Researcher: The binder covers a surface of loops, a short stretch of strand and a bit of helix, rich in asparagine and tyrosine, on a sulfatase-modifying factor enzyme-like domain-containing protein.

The target is: MDRKTGENIARPEYWNDPIWNKLDYPVVGVCYYEAEAYAKWACKRLPTEQEWEKAARGEDGRQYPWGDEFDTARCNSYESGIGHTTPVTQYYNGVSPYGCFDMSGNVWEWCSSWYDESITLRVLRGGSWLYEPGYLRASTRNRNYSVNRNNNLGFRLVQDIP

The starting minibinder is: MPDDWDDLDPAVQQELAEEVAAGADSDEAIDRFIERAKEGLPADLPPDKAFLATLRVGYNLGMSPEQIARLKRRLEERQ

Here is the predicted structure of the unmutated complex.
């Protein structure tokens, strides 16, 4: 099992878009343990925050998946004014350097990393439709308790490369 | 920086989530929601930040558009 090599996990063919319902909207309102259980069932796992950030940012330190300037038309943020989630393939012009959708905006995403040395809060990444541009930066970290569920918090999966 | 309300104590969050799911939409019920949510927020938040943080708790827990409208109105009236 090579899940410990972040370089291999960052390649686009092993990343998934956010998990979505039958209407192509992201699944939200799940706690960390529910997301982890789904990942295990699918023979995959949740990303570390380092893997998440690499997928969103690539190699050049950009602020957003598409570059350094916030652009309301490339993501679902508070500034977009939509007021709810959008389909996981809506923002073709906001994909990351590796082709990942919604790495900024739409829903916050659970990562397996702990927020700090207290080991009590899991990392969230990406921002959501309810948050302003500063929260949508590829580098911005948020956190929550593993048992909490928010209506704008979902997840995506990664697959270890053989 | 993410606001502290995103990591509400699980017992507080569960209590508020149950109230939202039960359809709490009277002024009294919403006022209780506001007071309980604020107990989970930093006491020294500026009023505009406290307003936004409390509103975000309502959205995060899945309040209906009607519940959100009442929450906004009650928050405005309490300032």
């Amino acid at each position: 099992m090579d899940r410990k090599t972040g370089e291999n996990i960052a390649r686009p063919e092993y990343w998934n878009d956010p998990i979505w319902n039958k209407l192509d909207y992201p699944v939200v309102g799940v706690c960390y343990y529910e997301a982890e259980a789904y990942a295990k069932w699918a023979c995959k796992r949740l990303p570390t925050e380092q893997e998440w950030e690499k997928a969103a940012r690539g190699e050049d330190g950009r602020q957003y998946p598409w570059g350094d300037e916030f652009d309301t038309a490339r993501c679902n943020s508070y500034e977009s004014g939509i007021g709810h989630t959008t389909p996981v393939t809506q923002y073709y012009n906001g994909v990351s350097p590796y082709g990942c959708f919604d790495m900024s905006g739409n829903v916050w995403e659970w990562c397996s990393s702990w927020y700090d040395e207290s080991i009590t809060l899991r990392v969230l990444r990406g921002g959501s439709w309810l948050y302003e541009p500063g929260y949508l930066r590829a580098s911005t970290r948020n956190r929550n308790y593993s048992v909490n569920r928010n209506n704008n918090l979902g997840f995506r999966l990664v697959q270890d490369i053989p | 920086m993410p606001d502290d309300w995103d990591d509400l104590d699980p017992a507080v969050q569960q209590e508020l989530a149950e109230e939202v799911a039960a359809g709490a939409d009277s002024d009294e019920a919403i006022d209780r929601f506001i007071e309980r949510a604020k107990e989970g927020l930093p006491a020294d938040l500026p009023p505009d930040k406290a307003f936004l943080a409390t509103l975000r708790v309502g959205y995060n827990l899945g309040m209906s558009p009607e519940q959100i409208a009442r929450l906004k109105r009650r928050l405005e009236e309490r300032q």

Modeller: The structures and binding outcomes here are all computed, with no experimental measurement behind them. The binder has 79 residues, so higher numbers always belong to the target.

Researcher: Binder Asp7 lies against target Arg143, Asn144 and Tyr145, pairing with the arginine's charge. Binder Arg56 rests on Leu130 and Tyr131 and forms a salt bridge with Glu132. Does D7S+R56L weaken binding?

Modeller: Yes, severely, the prediction says. No reliable placement emerges. Removing two salt bridges is a plausible cause, though their effects can't be separated.

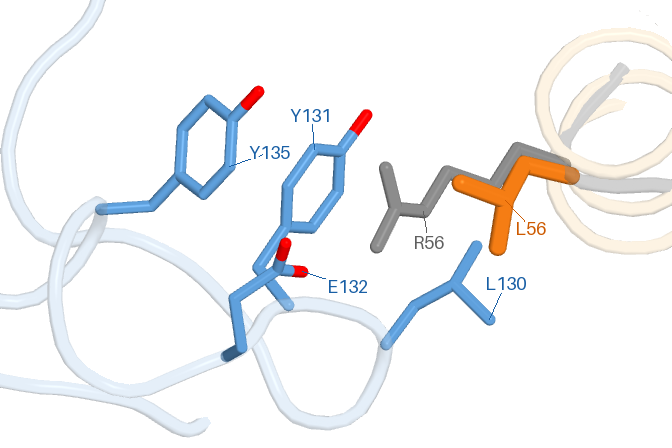
R56L overlaid on the earlier pose near Leu130, Tyr131 and Glu132, with the old side chain gray, the new one orange and target residues blue. These views use one predicted model apiece and draw its polar contacts as dashes; the text goes by what most predictions agree on, which may be fewer bonds.

Researcher: P2Y+D7L replaces that same aspartate and binder Pro2, which has no steady contact. True or false: binding changes very little from the start.

Modeller: True, as modelled. Leu7 keeps the packing and adds target Leu121, while Tyr2 grazes Tyr135 and Arg137. Nonpolar contact may offset losing the salt bridge and two hydrogen bonds from binder Asp6. The starting design stays.

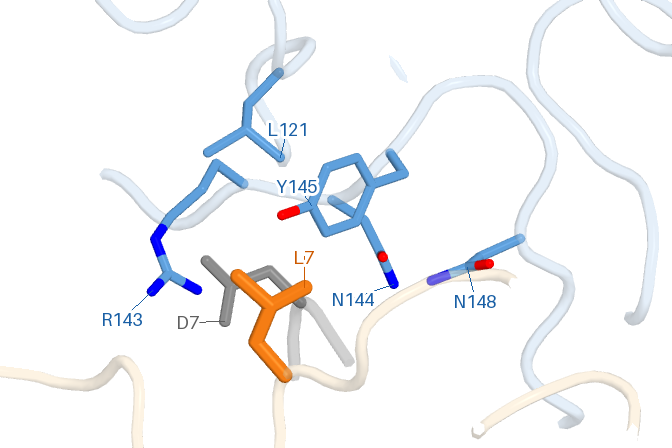
D7L beside target Leu121, Arg143, Asn144 and Tyr145.

Researcher: Binder Asp3 hydrogen-bonds to Tyr135. Binder Asn60 sits on Asn150 and bonds to Asn152 and, backbone to backbone, Asn151. Would D3Y+N60H outcompete the start?

Modeller: No, it is predicted to lose badly. The binder shifts, Tyr3 finds no steady partner, and His60 only brushes Arg149 and Asn150. Both rings may fit poorly where smaller polar groups made hydrogen bonds.

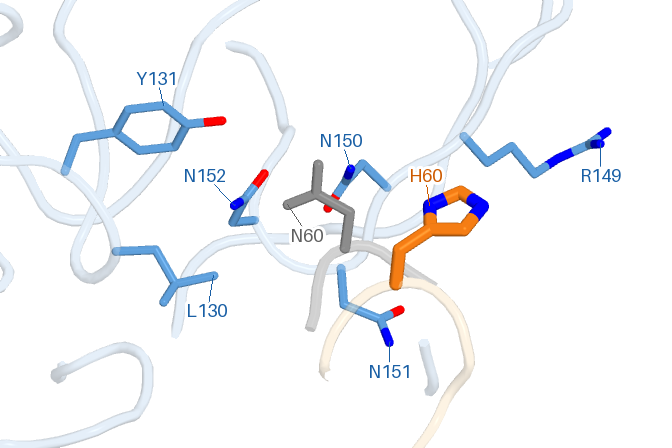
N60H with target Arg149, Asn150, Asn151 and Asn152.

Researcher: D3R+D6E changes Asp3 again, along with binder Asp6, which hydrogen-bonds to Tyr131, Asn142 and, through its backbone, Asn144. Does this weaken binding?

Modeller: Yes, predicted binding falls sharply. Arg3 holds Tyr135 through its backbone, but Glu6 scarcely reaches Asn142 and Arg143, and the binder shifts. Glutamate's extra carbon may misplace the carboxylate, though the arginine could contribute.

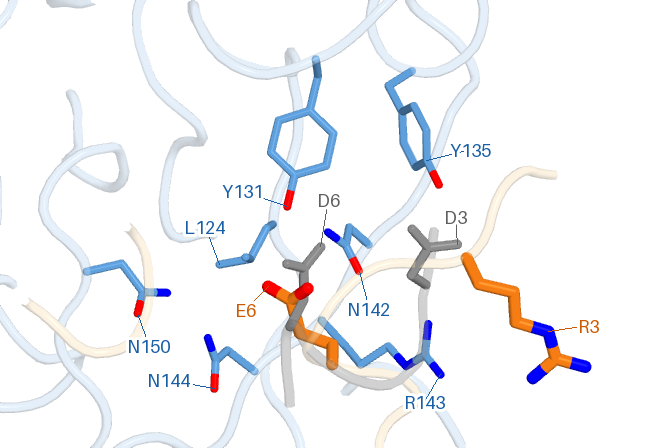
D3R+D6E among target Tyr131, Tyr135, Asn142 and Arg143.

Researcher: Binder Asp4 and Asp7 both form salt bridges with Arg143. True or false: D4S+D7I makes little difference to binding.

Modeller: False; predicted binding improves, and this becomes the best design so far. Ile7 lies against Arg143, Asn144 and Tyr145, Ser4 makes only glancing contacts, and binder Pro2 gains Thr140. Binder Arg56 adds a hydrogen bond to Leu130's backbone. Covering the tyrosine ring and arginine's carbon chain may be worth more than exposed charge pairs, but neither edit is isolated.

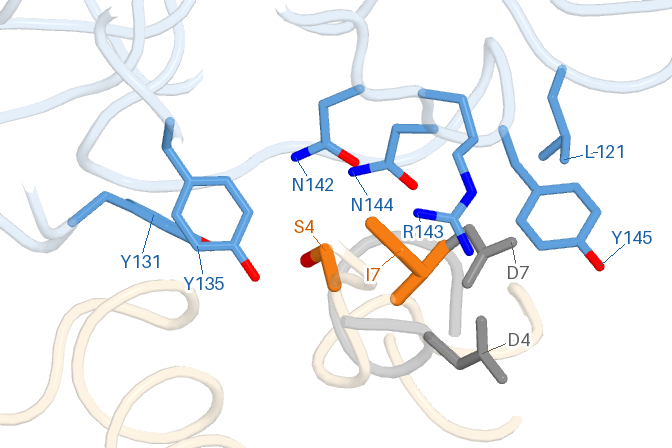
D4S+D7I beside target Asn142, Arg143, Asn144 and Tyr145.

Researcher: Binder Pro2 now rests on Tyr135 and Thr140. Binder Gln13 lies against Asn148 and hydrogen-bonds to Asn150 and Arg149's backbone. Would P2T+Q13L outcompete the best design so far?

Modeller: No, it is expected to fall far behind. Thr2 keeps only Tyr135, and Leu13 only Asn148. Leucine's side chain cannot hydrogen-bond to the target loop, which may explain part of the loss.

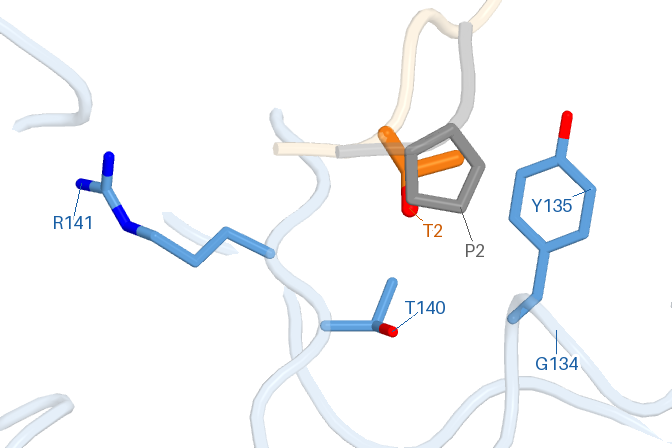
P2T near target Tyr135 and Thr140.

Researcher: Binder Ser4 skims Tyr131, Tyr135, Asn142 and Arg143, while Leu8 bonds through its backbone to Asn148. Does S4A+L8H weaken binding?

Modeller: Yes, greatly, in the prediction. Ala4 meets Asn142 and His8 keeps the backbone bond. Binder Pro2 loses its packing and Gln13 its bond to Asn150, but these changes don't clearly explain so large a drop.

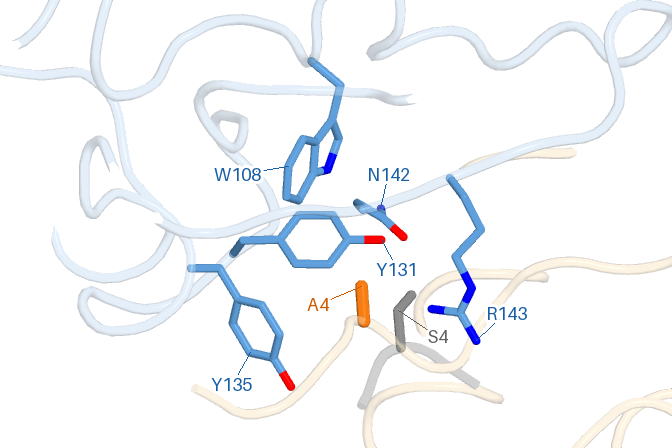
S4A near target Tyr131, Tyr135, Asn142 and Arg143.

Researcher: Q13E+L61F alters Gln13, on the target's Asn148 loop, and binder Leu61, which just reaches target Tyr14. True or false: binding hardly changes.

Modeller: False; modelled binding deteriorates steeply, with no dependable pose. Glutamate cannot donate hydrogen bonds as glutamine does, which may matter here, as may phenylalanine's bulk.

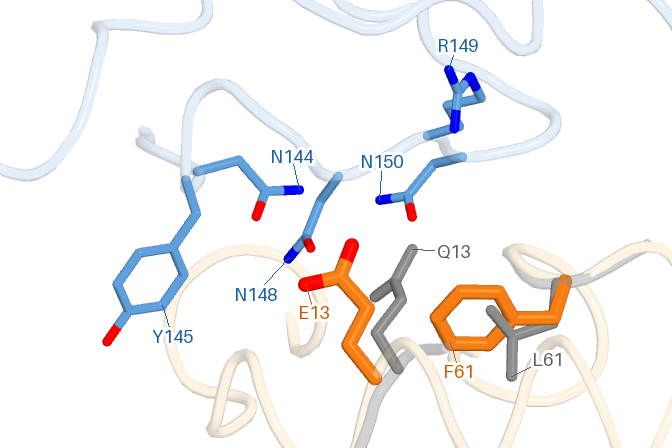
Q13E+L61F overlaid on the earlier pose, with target Asn148, Arg149 and Asn150.

Researcher: S4M+R56I replaces the binder's lightly engaged Ser4 and the arginine spanning target Leu130, Tyr131 and Glu132. Would it outcompete the best design so far?

Modeller: No, it is predicted to lose heavily. In a shifted pose, Met4 meets Arg143 and Ile56 retains only Leu130 packing. Isoleucine lacks arginine's reach, charge and hydrogen-bond donors, a likely cost beside Glu132.

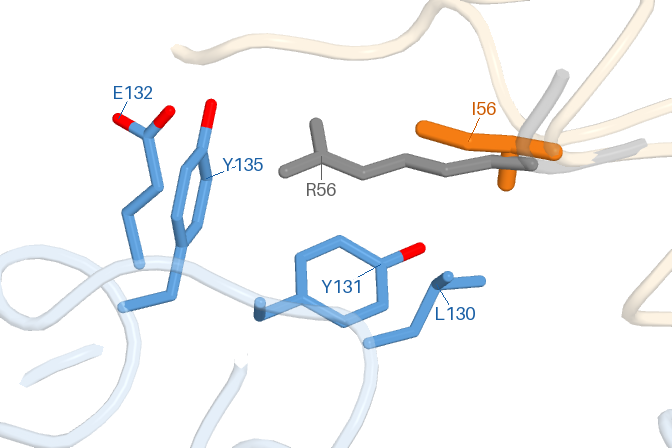
R56I with target Leu130, Tyr131 and Glu132.

Researcher: Does Q13I+R56Q weaken binding? It replaces the binder side chains that bond to the backbones of Arg149 and Leu130.

Modeller: Yes, the computed loss is large, and no trustworthy pose remains. Gln56 is polar but cannot form a salt bridge, and Ile13 has no polar side chain, so two anchors may go together.

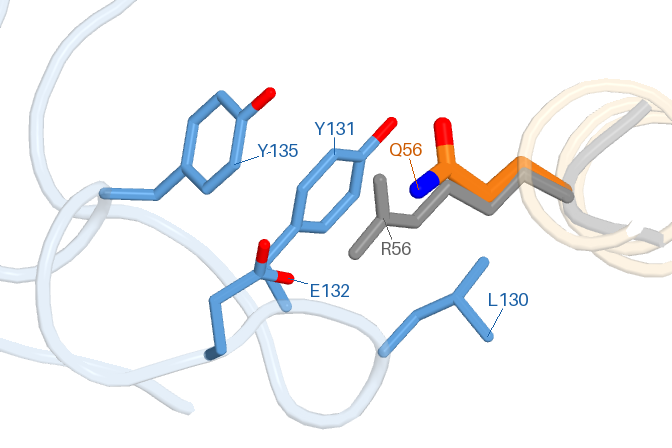
R56Q overlaid on the earlier pose near target Leu130, Tyr131 and Glu132.

Researcher: S4D+I7H restores aspartate at the glancing serine and replaces binder Ile7, which covers Arg143 through Tyr145. True or false: binding stays much the same.

Modeller: False; predicted binding worsens. Asp4 regains its Arg143 salt bridge, and His7 touches isoleucine's partners plus Leu121. The contacts alone don't explain it; perhaps this patch prefers an aliphatic side chain to a polar ring.

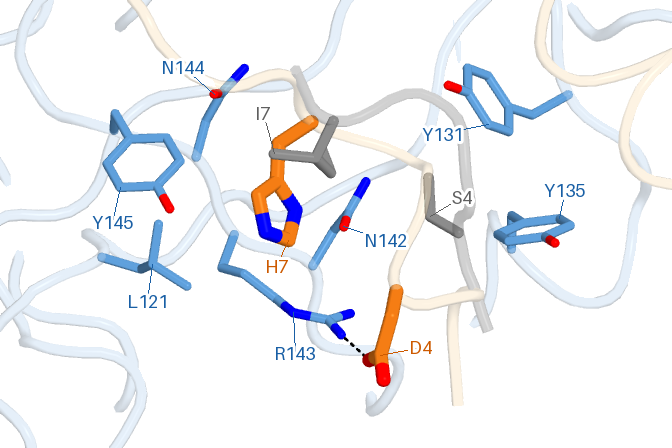
S4D+I7H beside target Leu121, Arg143, Asn144 and Tyr145.

Researcher: Binder Pro10 rests on Tyr145 and Val147, a helical turn from where Gln13 holds the Asn148 loop. Would P10A+Q13E beat the best design so far?

Modeller: No, it is expected to lose by a wide margin. The binder sits differently, with Ala10 lacking steady contact and Glu13 grazing Tyr145. Losing both the proline ring and the amide probably unseats the first helix.

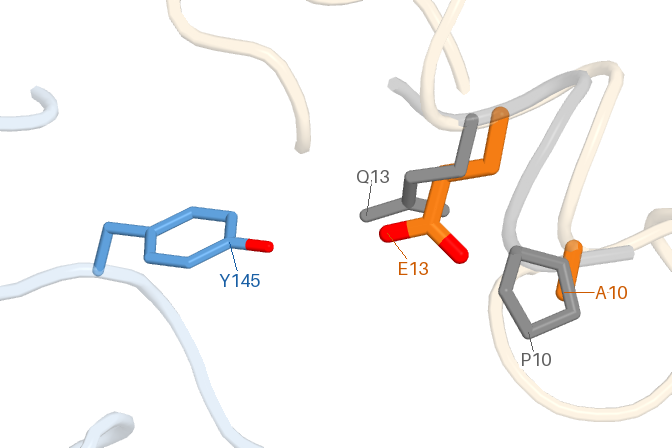
P10A+Q13E near target Tyr145, with the old binder overlaid on the new pose.

Researcher: D9L+Q13N changes binder Asp9, which brushes Tyr145, and shortens that loop-binding glutamine. Does it weaken binding?

Modeller: Yes, drastically, as modelled. The binder shifts, and neither new residue holds a contact. Asparagine keeps the amide but may be too short to reach Arg149's backbone; Leu9 could also contribute.

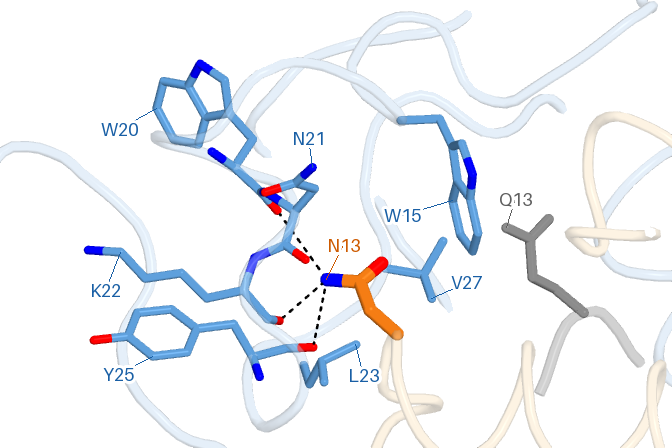
Q13N with target Trp20, Asn21 and Lys22, the old binder overlaid on the new pose.

Researcher: I7Y+G62P replaces the binder's isoleucine on the Arg143 patch and its Gly62, which lightly touches Asn151. True or false: binding changes little.

Modeller: False; predicted binding is far poorer, and the placement is uncertain. Tyrosine may be too large, or proline may distort the loop after the third helix.

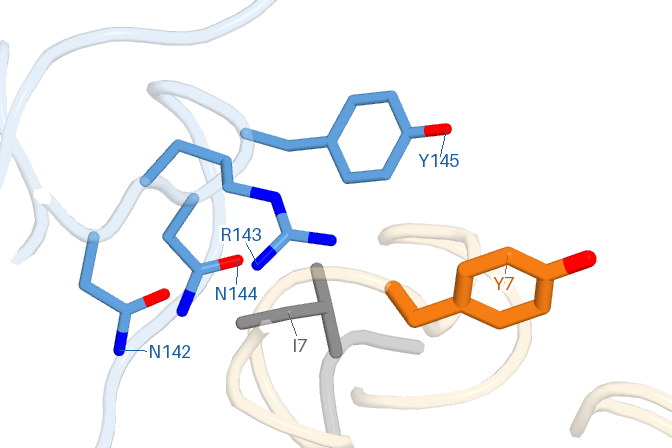
I7Y overlaid on the earlier pose beside target Arg143, Asn144 and Tyr145.

Researcher: Binder Leu8 has its backbone bond to Asn148, and Asn60 engages Asn150 through Asn152. Would L8E+N60H outcompete the best design so far?

Modeller: No, the prediction puts it far behind. The binder shifts, and both new residues hydrogen-bond to Tyr131. His60 still touches Asn150, but the bonds to Asn148, Asn151 and Asn152 are gone, and the replacements apparently don't compensate.

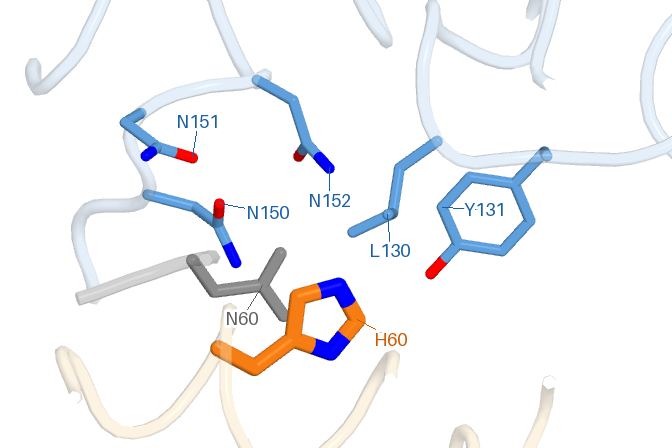
N60H with target Tyr131, Asn150, Asn151 and Asn152.

Researcher: Binder Tyr59 leans on Trp129 and Leu130, and Pro2 on Tyr135 and Thr140. Does P2F+Y59I weaken binding?

Modeller: Yes, it is predicted to. Ile59 keeps both partners, while Phe2 trades Thr140 for Gly134. A flat ring may cover the tryptophan better than isoleucine does, but either edit could be responsible.

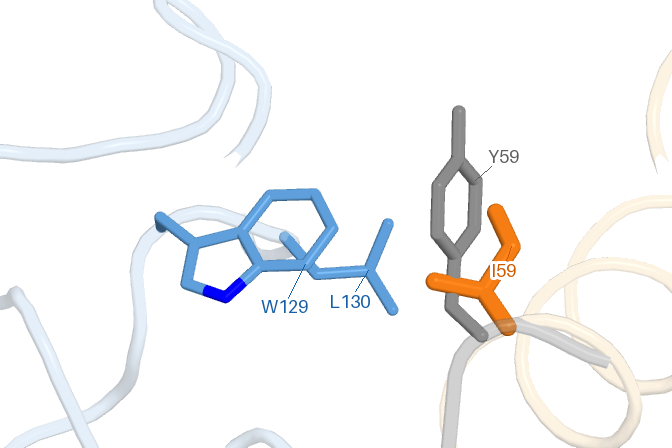
Y59I against target Trp129 and Leu130.

Researcher: Binder Met1 grazes Tyr115, and Gln13 holds Asn148, Arg149 and Asn150. True or false: M1Y+Q13H leaves binding nearly unchanged.

Modeller: False; computed binding improves, making this the best design so far. Tyr1 settles on Gly134 and Tyr135, and Pro2 swaps its packing for a backbone bond to Tyr135. His13 keeps the Asn148 packing and Arg149 backbone bond, suggesting that the lost Asn150 bond is dispensable. The tyrosine's added surface may help, though the credit can't be divided.

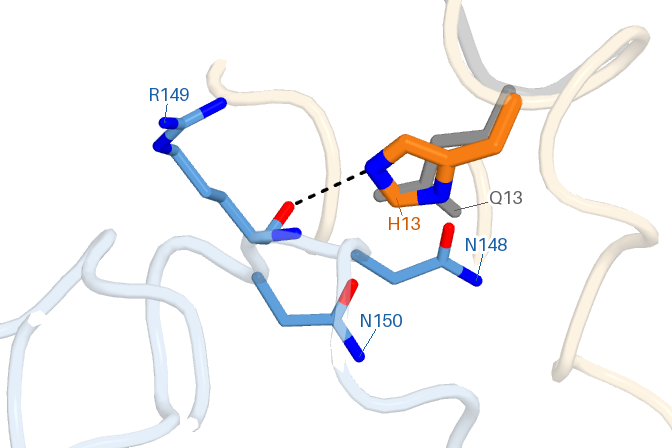
Q13H beside target Asn148, Arg149 and Asn150.

Researcher: In that design, binder Asp3 forms a salt bridge with Arg143 and Ser4 rests on Tyr135. Would D3W+S4I outcompete it?

Modeller: No, it is predicted to lose by a lot. Trp3 reaches Trp108, Tyr135 and Thr140 through Asn142, but Ile4 has no steady partner. The binder shifts, Asp6 releases Tyr131, and Ile7 leaves Asn144 and Tyr145. Accommodating the added bulk seems to displace the rest of the loop.

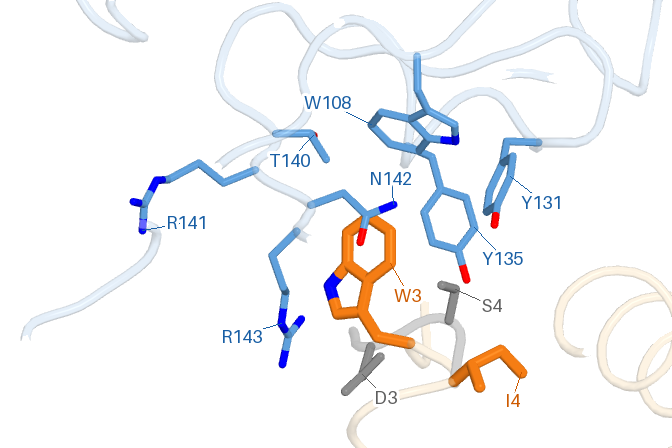
D3W+S4I among target Trp108, Tyr135, Thr140 and Arg143.

Researcher: Which design is best overall?

Modeller: The one carrying M1Y+D4S+D7I+Q13H, predicted to bind far better than the start, with a confidently modelled interface.

Its sequence is: YPDSWDILDPAVHQELAEEVAAGADSDEAIDRFIERAKEGLPADLPPDKAFLATLRVGYNLGMSPEQIARLKRRLEERQ

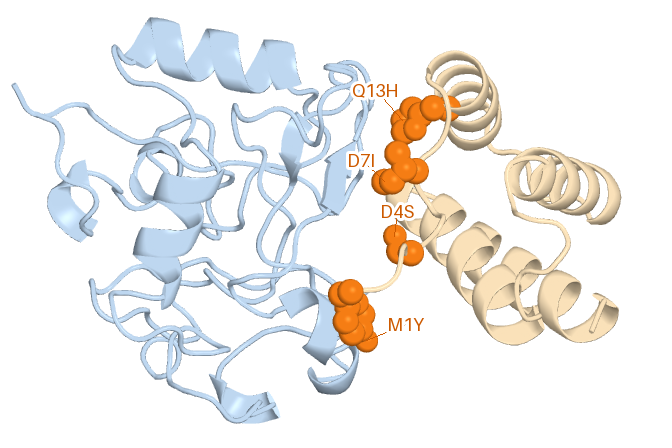
The whole final complex, with the target pale blue, the binder pale orange and side chains that differ from the start as orange spheres.

Researcher: What does this target want from a binder?

Modeller: In the binder's opening loop, the predictions favor Tyr1 against target Tyr135, small polar residues at 3 and 4, Asp6 bonding to Tyr131, aliphatic Ile7 on Asn144 and Tyr145, and Leu8's backbone on Asn148. In the first helix, they favor Pro10 on Tyr145 and Val147, and a hydrogen-bond donor at 13, histidine or glutamine, long enough to reach Arg149's backbone. In the third, they favor positively charged Arg56 beside Glu132, aromatic Tyr59 on Trp129, and Asn60's amide among the target's asparagines.

They disfavor uncharged replacements at 56, histidine at 60, bulky residues at 3, and nonpolar, acidic or shortened side chains at 13. Added contacts are a poor trade when they displace existing ones. Because every edit comes paired with another, each single-position preference remains an inference.